Mutations in a nanobody against a CYTH domain-containing protein

The target is a CYTH domain-containing protein from Eubacteriales.

Target sequence: MLEVELKASLVNLSTDQIRDSAEKIGFQVKKRLREIDMYFNGNERDFRDTDEALRLRSCQDLSNGGPAQVFITYKGPKQDKVSSTRTEFETSVGELFTMRKLLEALGYQPMYSVDKTRTELCSGQITLCLDCVEGLGNYLELEILAESEVQRDSAVQKLLSLLDLLQVPRDNMTRKSYLELLYFPER

Starting nanobody, numbered sequentially along the chain: QVQLVESGGGLVQAGGSLRLSCAASGYTSDNFIIGWFRQAPGKEREGVAAMRWSSDDPLYADSVKGRFTISRDKGKNTVYLQMDSLKPEDTATYYCAALDIGNPDDFDFHWGQGTQVTVSS

A model of the two together, with the target as the first chain:
Amino acid sequence: MLEVELKASLVNLSTDQIRDSAEKIGFQVKKRLREIDMYFNGNERDFRDTDEALRLRSCQDLSNGGPAQVFITYKGPKQDKVSSTRTEFETSVGELFTMRKLLEALGYQPMYSVDKTRTELCSGQITLCLDCVEGLGNYLELEILAESEVQRDSAVQKLLSLLDLLQVPRDNMTRKSYLELLYFPER
Amino acid sequence: QVQLVESGGGLVQAGGSLRLSCAASGYTSDNFIIGWFRQAPGKEREGVAAMRWSSDDPLYADSVKGRFTISRDKGKNTVYLQMDSLKPEDTATYYCAALDIGNPDDFDFHWGQGTQVTVSS
């Protein structure tokens, strides 16, 4: 499974206007979420050097008020110079505390956290996220999950064209994760 | 297969008007976005106007709001771009483009061949 993703800063842009524009072209708000991530470094390799990520995510649906869901995610290195496309493996876990202790017992060290509030809009297989990230501000992500690498370049172009329709300047794009933006701005 | 054919480009003096047409065929549903992009020499391609085929609530780039109007005729499967109060900076190749957001096998915009609009001072 391949996550094809573009990320852009919304500095000096109206998030409300971007949401309205996205709705005009067929996106619908599906979820409002609070996502609190704990990132782990590797035990035998430094994920900062290898451009990898391992995280536990607590995800609270703010619209429904239900219990938080917990996920474990591995992200591989970025695969191209335009997008934030990475190999991604993610599954749910039943209990955050036990999974954290399991990782620590295997030598993985919890090091960083990212706290964001996310409005998630969907249209078909495309997800648009409007994020407010503690310590960074407002960002947009456009995402498609692709099953094969053959489709990656076309998916990137689709997302770029959608970004252009939403009038988000390409100069606002970044390949850096929120983790990198918060903790490794020089890399 | 999806096909988009643009027409209506040309040379016009500043302050003038043109109407672009794009004939669309080959779609299997009415759940798609259709609209116009443009690319001037040496610049990145940019969005101009778009709408859902099923909706009358179009989206415009700020640079063309109030001057350009997108519309469609479902009976002719055609989308139009009425361009009024044209400026030299509107000079570009204009592309009709469509995207079926709901089709999981449709991973890219479908593009027309483009039509040239030149606005002289």

All structures and effects on binding are a prediction model's estimates, presumably reasonable but not measured.

Step 1. The nanobody's leucine 59 (CDR2), which lies against target Ser21, is mutated to threonine, and phenylalanine 107 (CDR3), against target Gln151, to tryptophan. Predicted affinity falls, so the starting sequence remains the working design. Thr59 hydrogen-bonds to Ser21 and Trp107 meets target Ile144, but the backbone bonding to target Gln167 moves from framework Tyr60 and Asp62 to Gly47. This suggests a shifted fit, for which either mutation could be responsible.

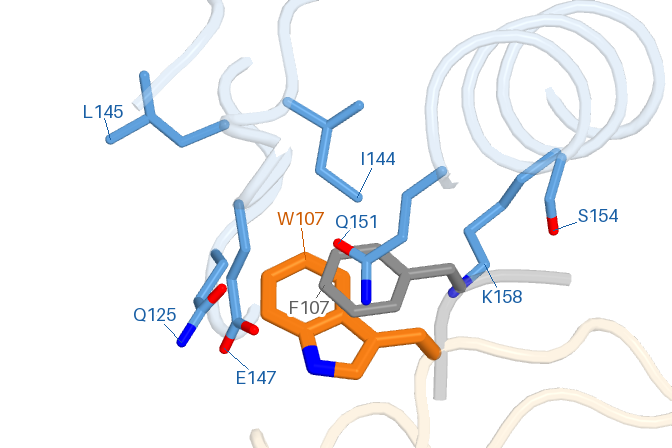
Phenylalanine 107 (old side chain, gray) to tryptophan (new, orange), with target residues including Ile144 and Gln151 in blue. Dashes in these pictures mark polar contacts in a single prediction; the text counts only contacts that most of the models share.

Step 2. Leucine 59 changes to serine, and aspartate 108 (CDR3), which grazes target Ser154, Gln157 and Lys158, to phenylalanine. Computed binding goes down sharply, and both are dropped. The nanobody cannot be placed reliably, so no contacts explain the loss.

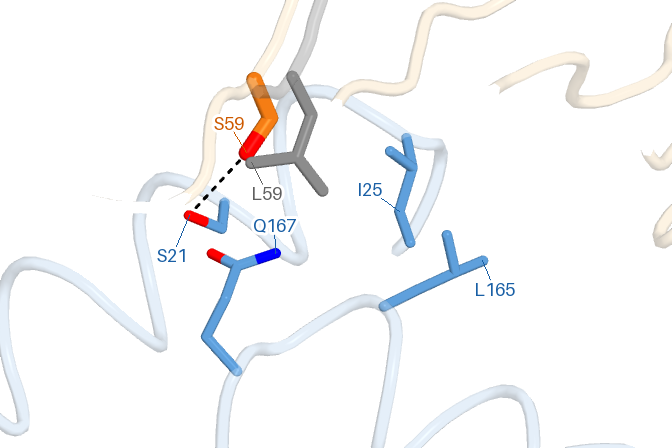
Leucine 59 to serine, with target Ser21, Ile25 and Leu165.

Step 3. Aspartate 57 (CDR2), which forms a salt bridge with target Lys24, is mutated to tyrosine. This is predicted to weaken binding greatly and is not kept. The binding position becomes uncertain, plausibly because this design relies on the charge pair to anchor CDR2.

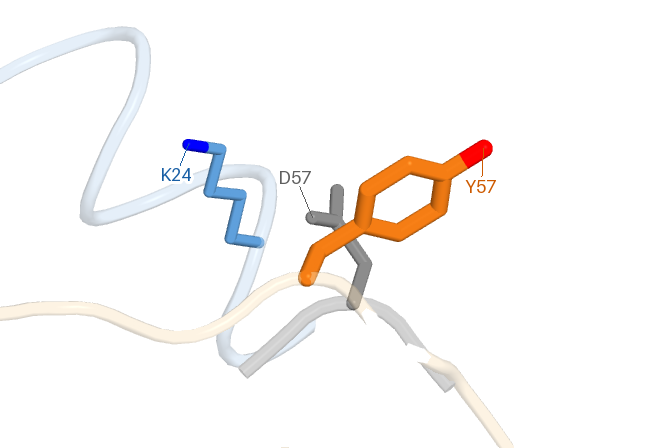
Aspartate 57 to tyrosine, with target Lys24.

Step 4. Phenylalanine 107, resting on target Gln151, changes to leucine. Predicted affinity rises, and Leu107 enters the working design. It only brushes target Gln151, Ser154 and Lys158, while binder Leu59 gains contact with target Lys24 and binder Phe109 leaves Lys158. A smaller side chain may fit more easily beside this helix, though the contacts offer no clear explanation.

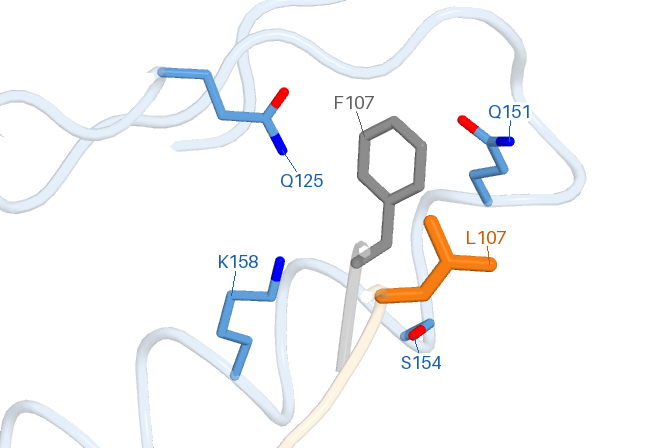
Phenylalanine 107 to leucine, with target Gln151, Ser154 and Lys158.

Step 5. In CDR2, alanine 50 (on target Leu165) changes to isoleucine and aspartate 57 (paired with target Lys24) to serine. In CDR3, isoleucine 101 (on target Phe27, Ser123 and Ile126) changes to valine and proline 104 (near target Gln125) to leucine. Predicted binding is greatly reduced, and the set is discarded. No dependable structure emerges; the missing charge and crowding at position 50 are possible causes.

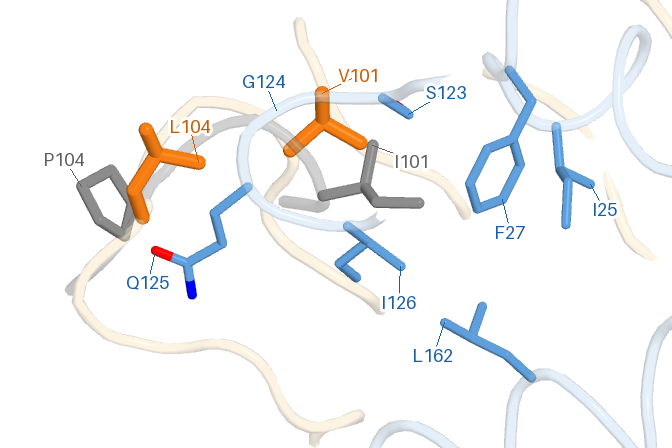
Isoleucine 101 to valine and proline 104 to leucine, overlaid on the earlier pose, with target Phe27, Gln125 and Ile126.

Step 6. Arginine 52 (CDR2), lying along target Lys24, Ile25 and Gly26, is mutated to histidine. Computed binding goes down, so arginine stays. His52 retains Ile25 and Gly26, but both it and binder Leu59 lose Lys24, and binder Ile101 leaves target Phe27. Histidine's shorter reach may loosen this region by more than new CDR3 contacts repay.

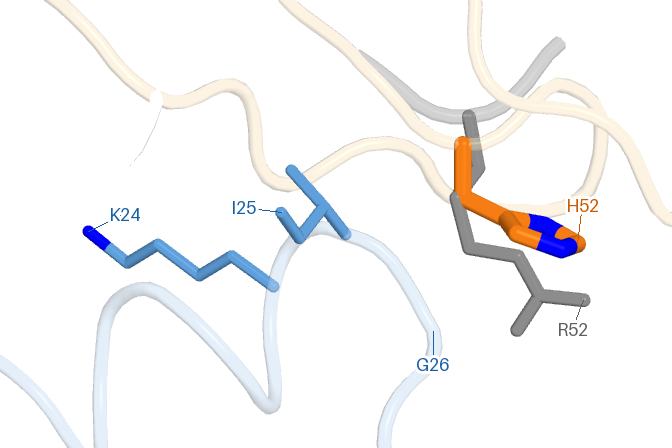
Arginine 52 to histidine, with target Lys24, Ile25 and Gly26.

Step 7. Arginine 52 changes to tyrosine, and leucine 59, on target Ser21 and Lys24, to histidine. The pair is predicted to destabilize the complex severely and is dropped. Tyr52 makes a backbone hydrogen bond with Lys24, and His59 bonds to target Ser21, Gln167 and the Leu165 backbone. However, binder Ile101 and Phe109 leave target Phe27 and Leu165, respectively, so the polar gains may not offset lost hydrophobic packing.

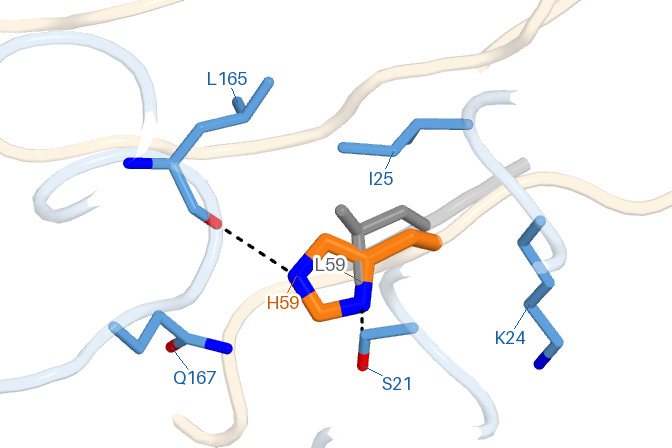
Leucine 59 to histidine, with target Ser21, Lys24, Leu165 and Gln167.

Step 8. Aspartate 57, the partner of target Lys24, is mutated to glycine. Predicted affinity falls steeply, and aspartate is retained. Gly57 hardly reaches the lysine, supporting the inference that the salt bridge matters in this background.

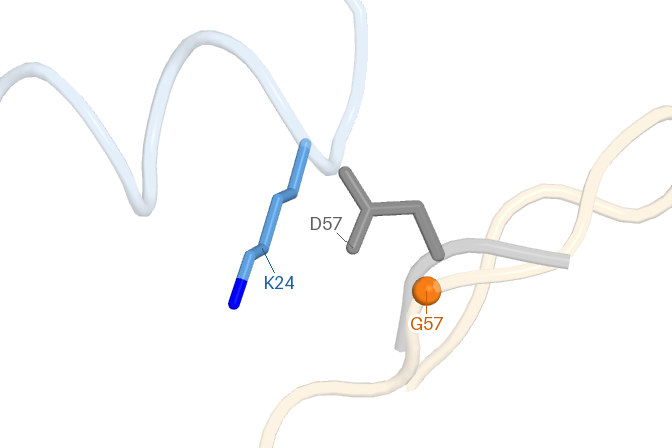
Aspartate 57 to glycine, with target Lys24.

Step 9. Leucine 59, on target Ser21 and Lys24, changes to tyrosine, and the loosely engaged aspartate 108 to glutamate. Computed binding goes far down, and neither is kept. Tyr59 additionally reaches target Leu165, while Glu108 skims target Ser154. Binder Phe109 loses Leu165 and the framework loses its bonds to target Gln167, perhaps displaced by the bulky ring.

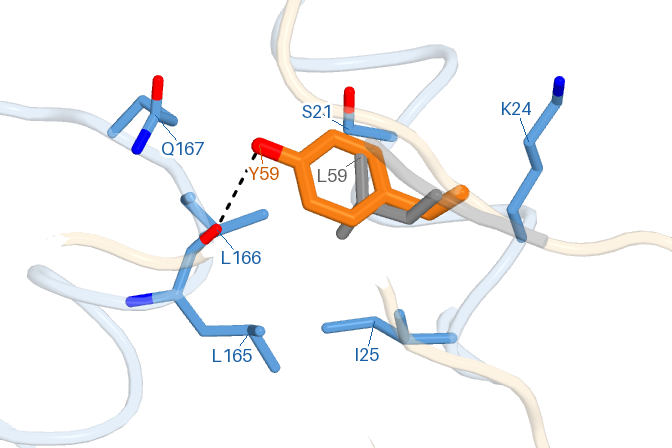
Leucine 59 to tyrosine, with target Ser21, Lys24 and Leu165.

Step 10. Aspartate 57 and isoleucine 101, with the contacts given in step 5, each change to valine, alongside mutations of the lightly engaged proline 104 to lysine and leucine 107 to phenylalanine. Predicted binding is reduced, and the working design stands. Val57 touches target Lys24 without a salt bridge, Val101 loses its packing, and Lys104 stays peripheral. These losses may outweigh the broader contact of Phe107 with target Ile144, Ala146, Gln151 and Ala155.

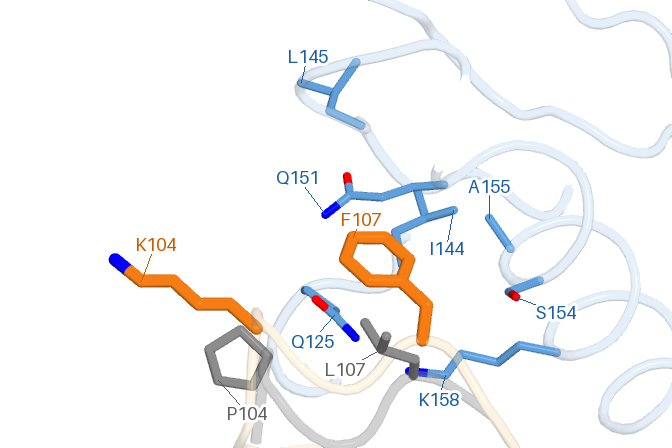
Leucine 107 to phenylalanine and proline 104 to lysine, with target Gln125, Ile144 and Gln151.

Step 11. In CDR2, aspartate 57 changes to glycine and proline 58, which grazes target Lys24, to threonine. In CDR3, aspartate 108 changes to lysine and phenylalanine 109, on target Ser161, Leu162 and Leu165, to proline. Together they are predicted to strengthen binding, and all are carried forward. Gly57 and Thr58 scarcely meet Lys24, but Lys108 rests on target Ser154, Pro109 on target Gln157 and Lys158, and binder Arg52 hydrogen-bonds to target Ser123 and the Ile25 backbone. Since Gly57 alone is unfavorable, its companions apparently compensate, possibly by reshaping CDR3, though none can be credited individually.

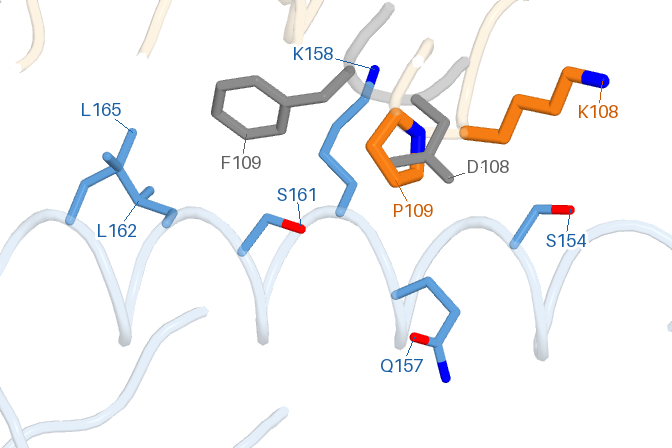
Phenylalanine 109 to proline and aspartate 108 to lysine, with target Ser154, Gln157 and Lys158.

Step 12. Phenylalanine 32 (CDR1), which has no consistent target contact, changes to isoleucine, and arginine 52, now bonded to target Ile25 and Ser123, to histidine. Computed binding goes up, and both join the working design. Ile32 also lacks a steady partner, and His52 sits on target Ile25 and Gly26. Binder Asn31 now bonds to Ser123, and binder Asn103 and Asp106 form backbone bonds with target Gln125. The contrast with step 6 could reflect an indirect effect of Ile32 or the altered background.

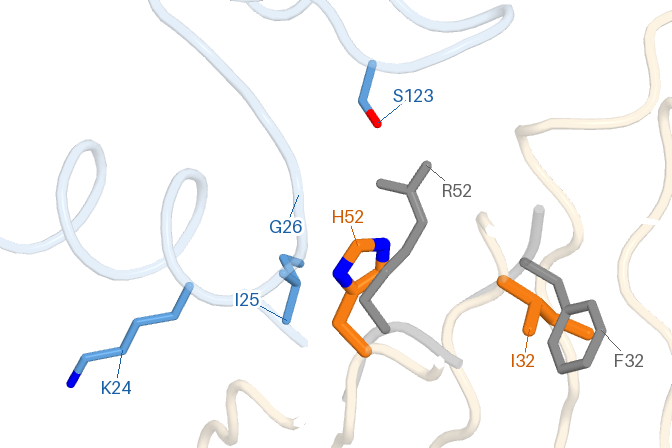
Arginine 52 to histidine and phenylalanine 32 to isoleucine, with target Ile25, Gly26 and Ser123.

Step 13. Alanine 50, on target Leu165, changes to isoleucine, and aspartate 106 (CDR3), backbone-bonded to target Gln125 and Lys158, to serine. Predicted affinity falls sharply, and both are rejected. Ile50 still meets Leu165, but Ser106 loses Gln125, and framework contacts with target Ser161, Asp164 and Gln167 disappear. Extra bulk at position 50 may push the framework away, although the serine could also contribute.

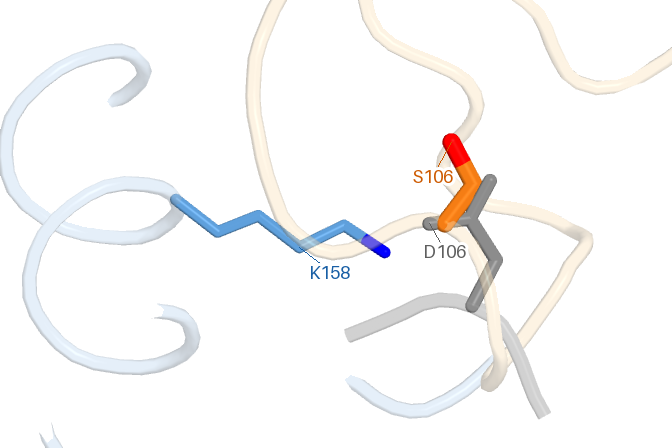
Aspartate 106 to serine, with target Lys158.

Step 14. Aspartate 100 (CDR3), backbone-bonded to target Lys158, is mutated to glutamate. Predicted binding is essentially unchanged, and aspartate stays. The bond persists, presumably because it depends little on side-chain length.

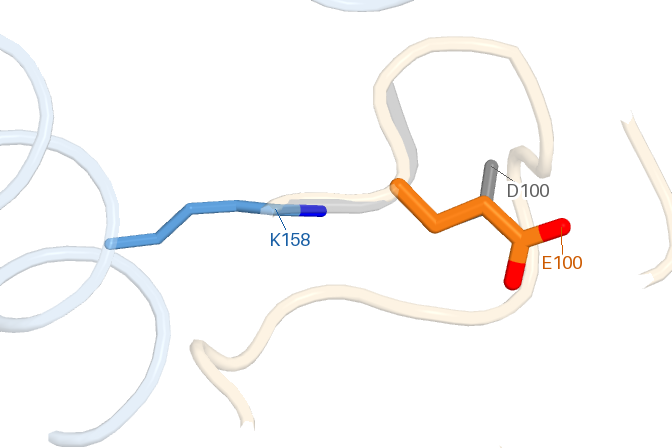
Aspartate 100 to glutamate, with target Lys158.

Step 15. Leucine 99 (CDR3), against target Ser161 and Leu162, changes to phenylalanine. Computed binding holds about level, so leucine remains. The ring adds target Leu165 while framework Phe37 loses target Asp164, possibly an even trade.

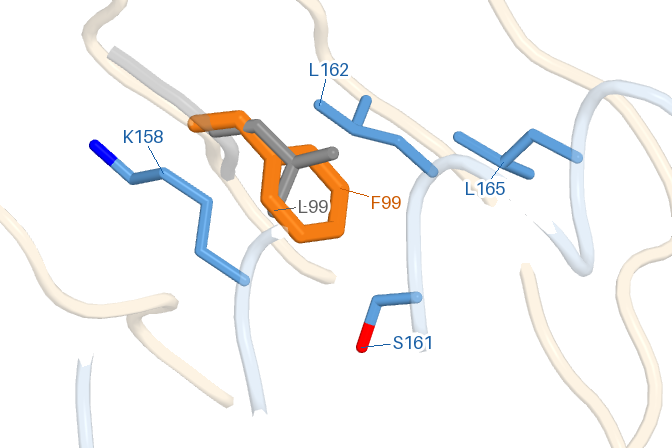
Leucine 99 to phenylalanine, with target Ser161, Leu162 and Leu165.

Step 16. Serine 55 (CDR2), just reaching target Lys24, changes to leucine, and proline 109, on target Gln157 and Lys158, to isoleucine. Predicted affinity hardly moves, and neither is adopted. Leu55 stays marginal and Ile109 keeps proline's partners, suggesting that the proline ring is not essential.

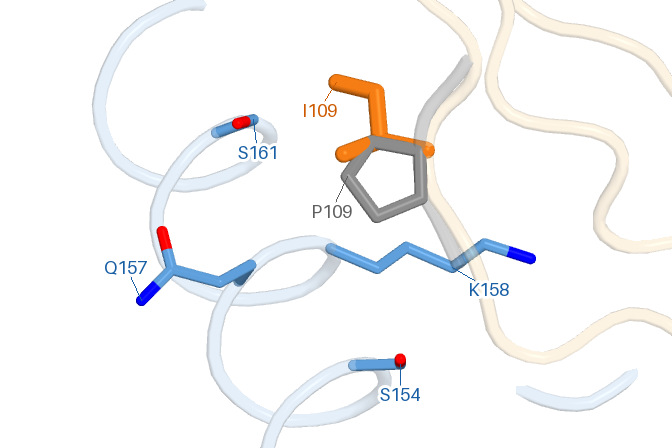
Proline 109 to isoleucine, with target Gln157 and Lys158.

Step 17. Leucine 59 (on target Ser21, Lys24 and Ile25) changes to phenylalanine and leucine 99 (on target Ser161 and Leu162) to threonine. Aspartate 100 changes to serine and aspartate 106 to glutamate, both at positions backbone-bonded to target Lys158. The combination is predicted to destabilize the complex greatly and is discarded. With no reliable placement, disrupted packing at the leucine positions is only a possible cause.

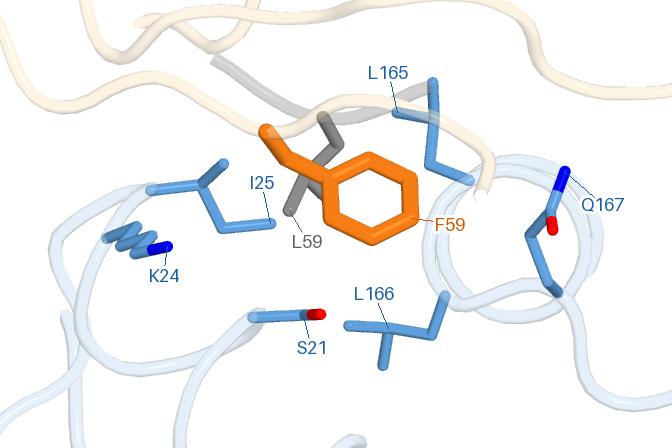
Leucine 59 to phenylalanine, with target Ser21, Lys24 and Ile25.

The best design is that of step 12, with predicted binding greatly improved over the start. It carries Ile32, His52, Gly57, Thr58, Leu107, Lys108 and Pro109.

Final sequence: QVQLVESGGGLVQAGGSLRLSCAASGYTSDNIIIGWFRQAPGKEREGVAAMHWSSDGTLYADSVKGRFTISRDKGKNTVYLQMDSLKPEDTATYYCAALDIGNPDDLKPHWGQGTQVTVSS

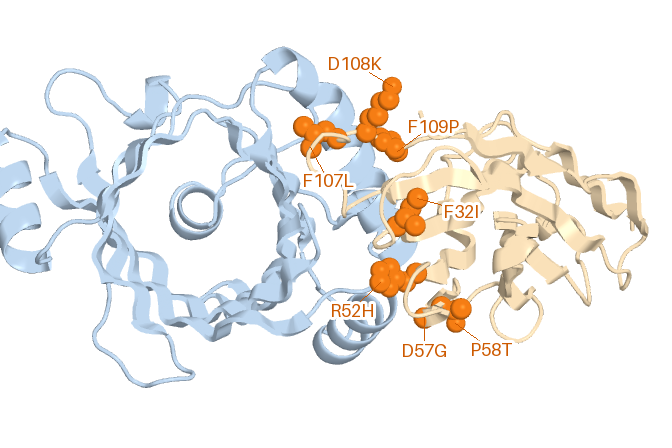
The final complex, with the target pale blue, the nanobody pale orange and mutated side chains as orange spheres.

The predictions favor moderately sized hydrophobic side chains against the target's helices and strands. Binder Phe37, Ala50 and Leu99 cover the helix around target Ser161 and Leu165, while binder Ile33, His52 and Leu59 gather around target Ile25. In CDR3, Ile101 meets target Phe27 and Ile126, and Leu107 ends up against target Ile144, Ala146 and Gln151. Backbone hydrogen bonds with target Gln125, Lys158 and Gln167 complete the fit.

Leucine is preferred to phenylalanine at binder position 107, whereas 99 tolerates phenylalanine, 100 glutamate and 109 isoleucine. The predictions discourage replacing Leu59, enlarging Ala50, shortening Ile101 or altering Asp106, although these are tested only in combinations. They favor an acid at 57 opposite target Lys24 unless the accompanying mutations at 58, 108 and 109 are present, and favor His52 only in that later background together with Ile32.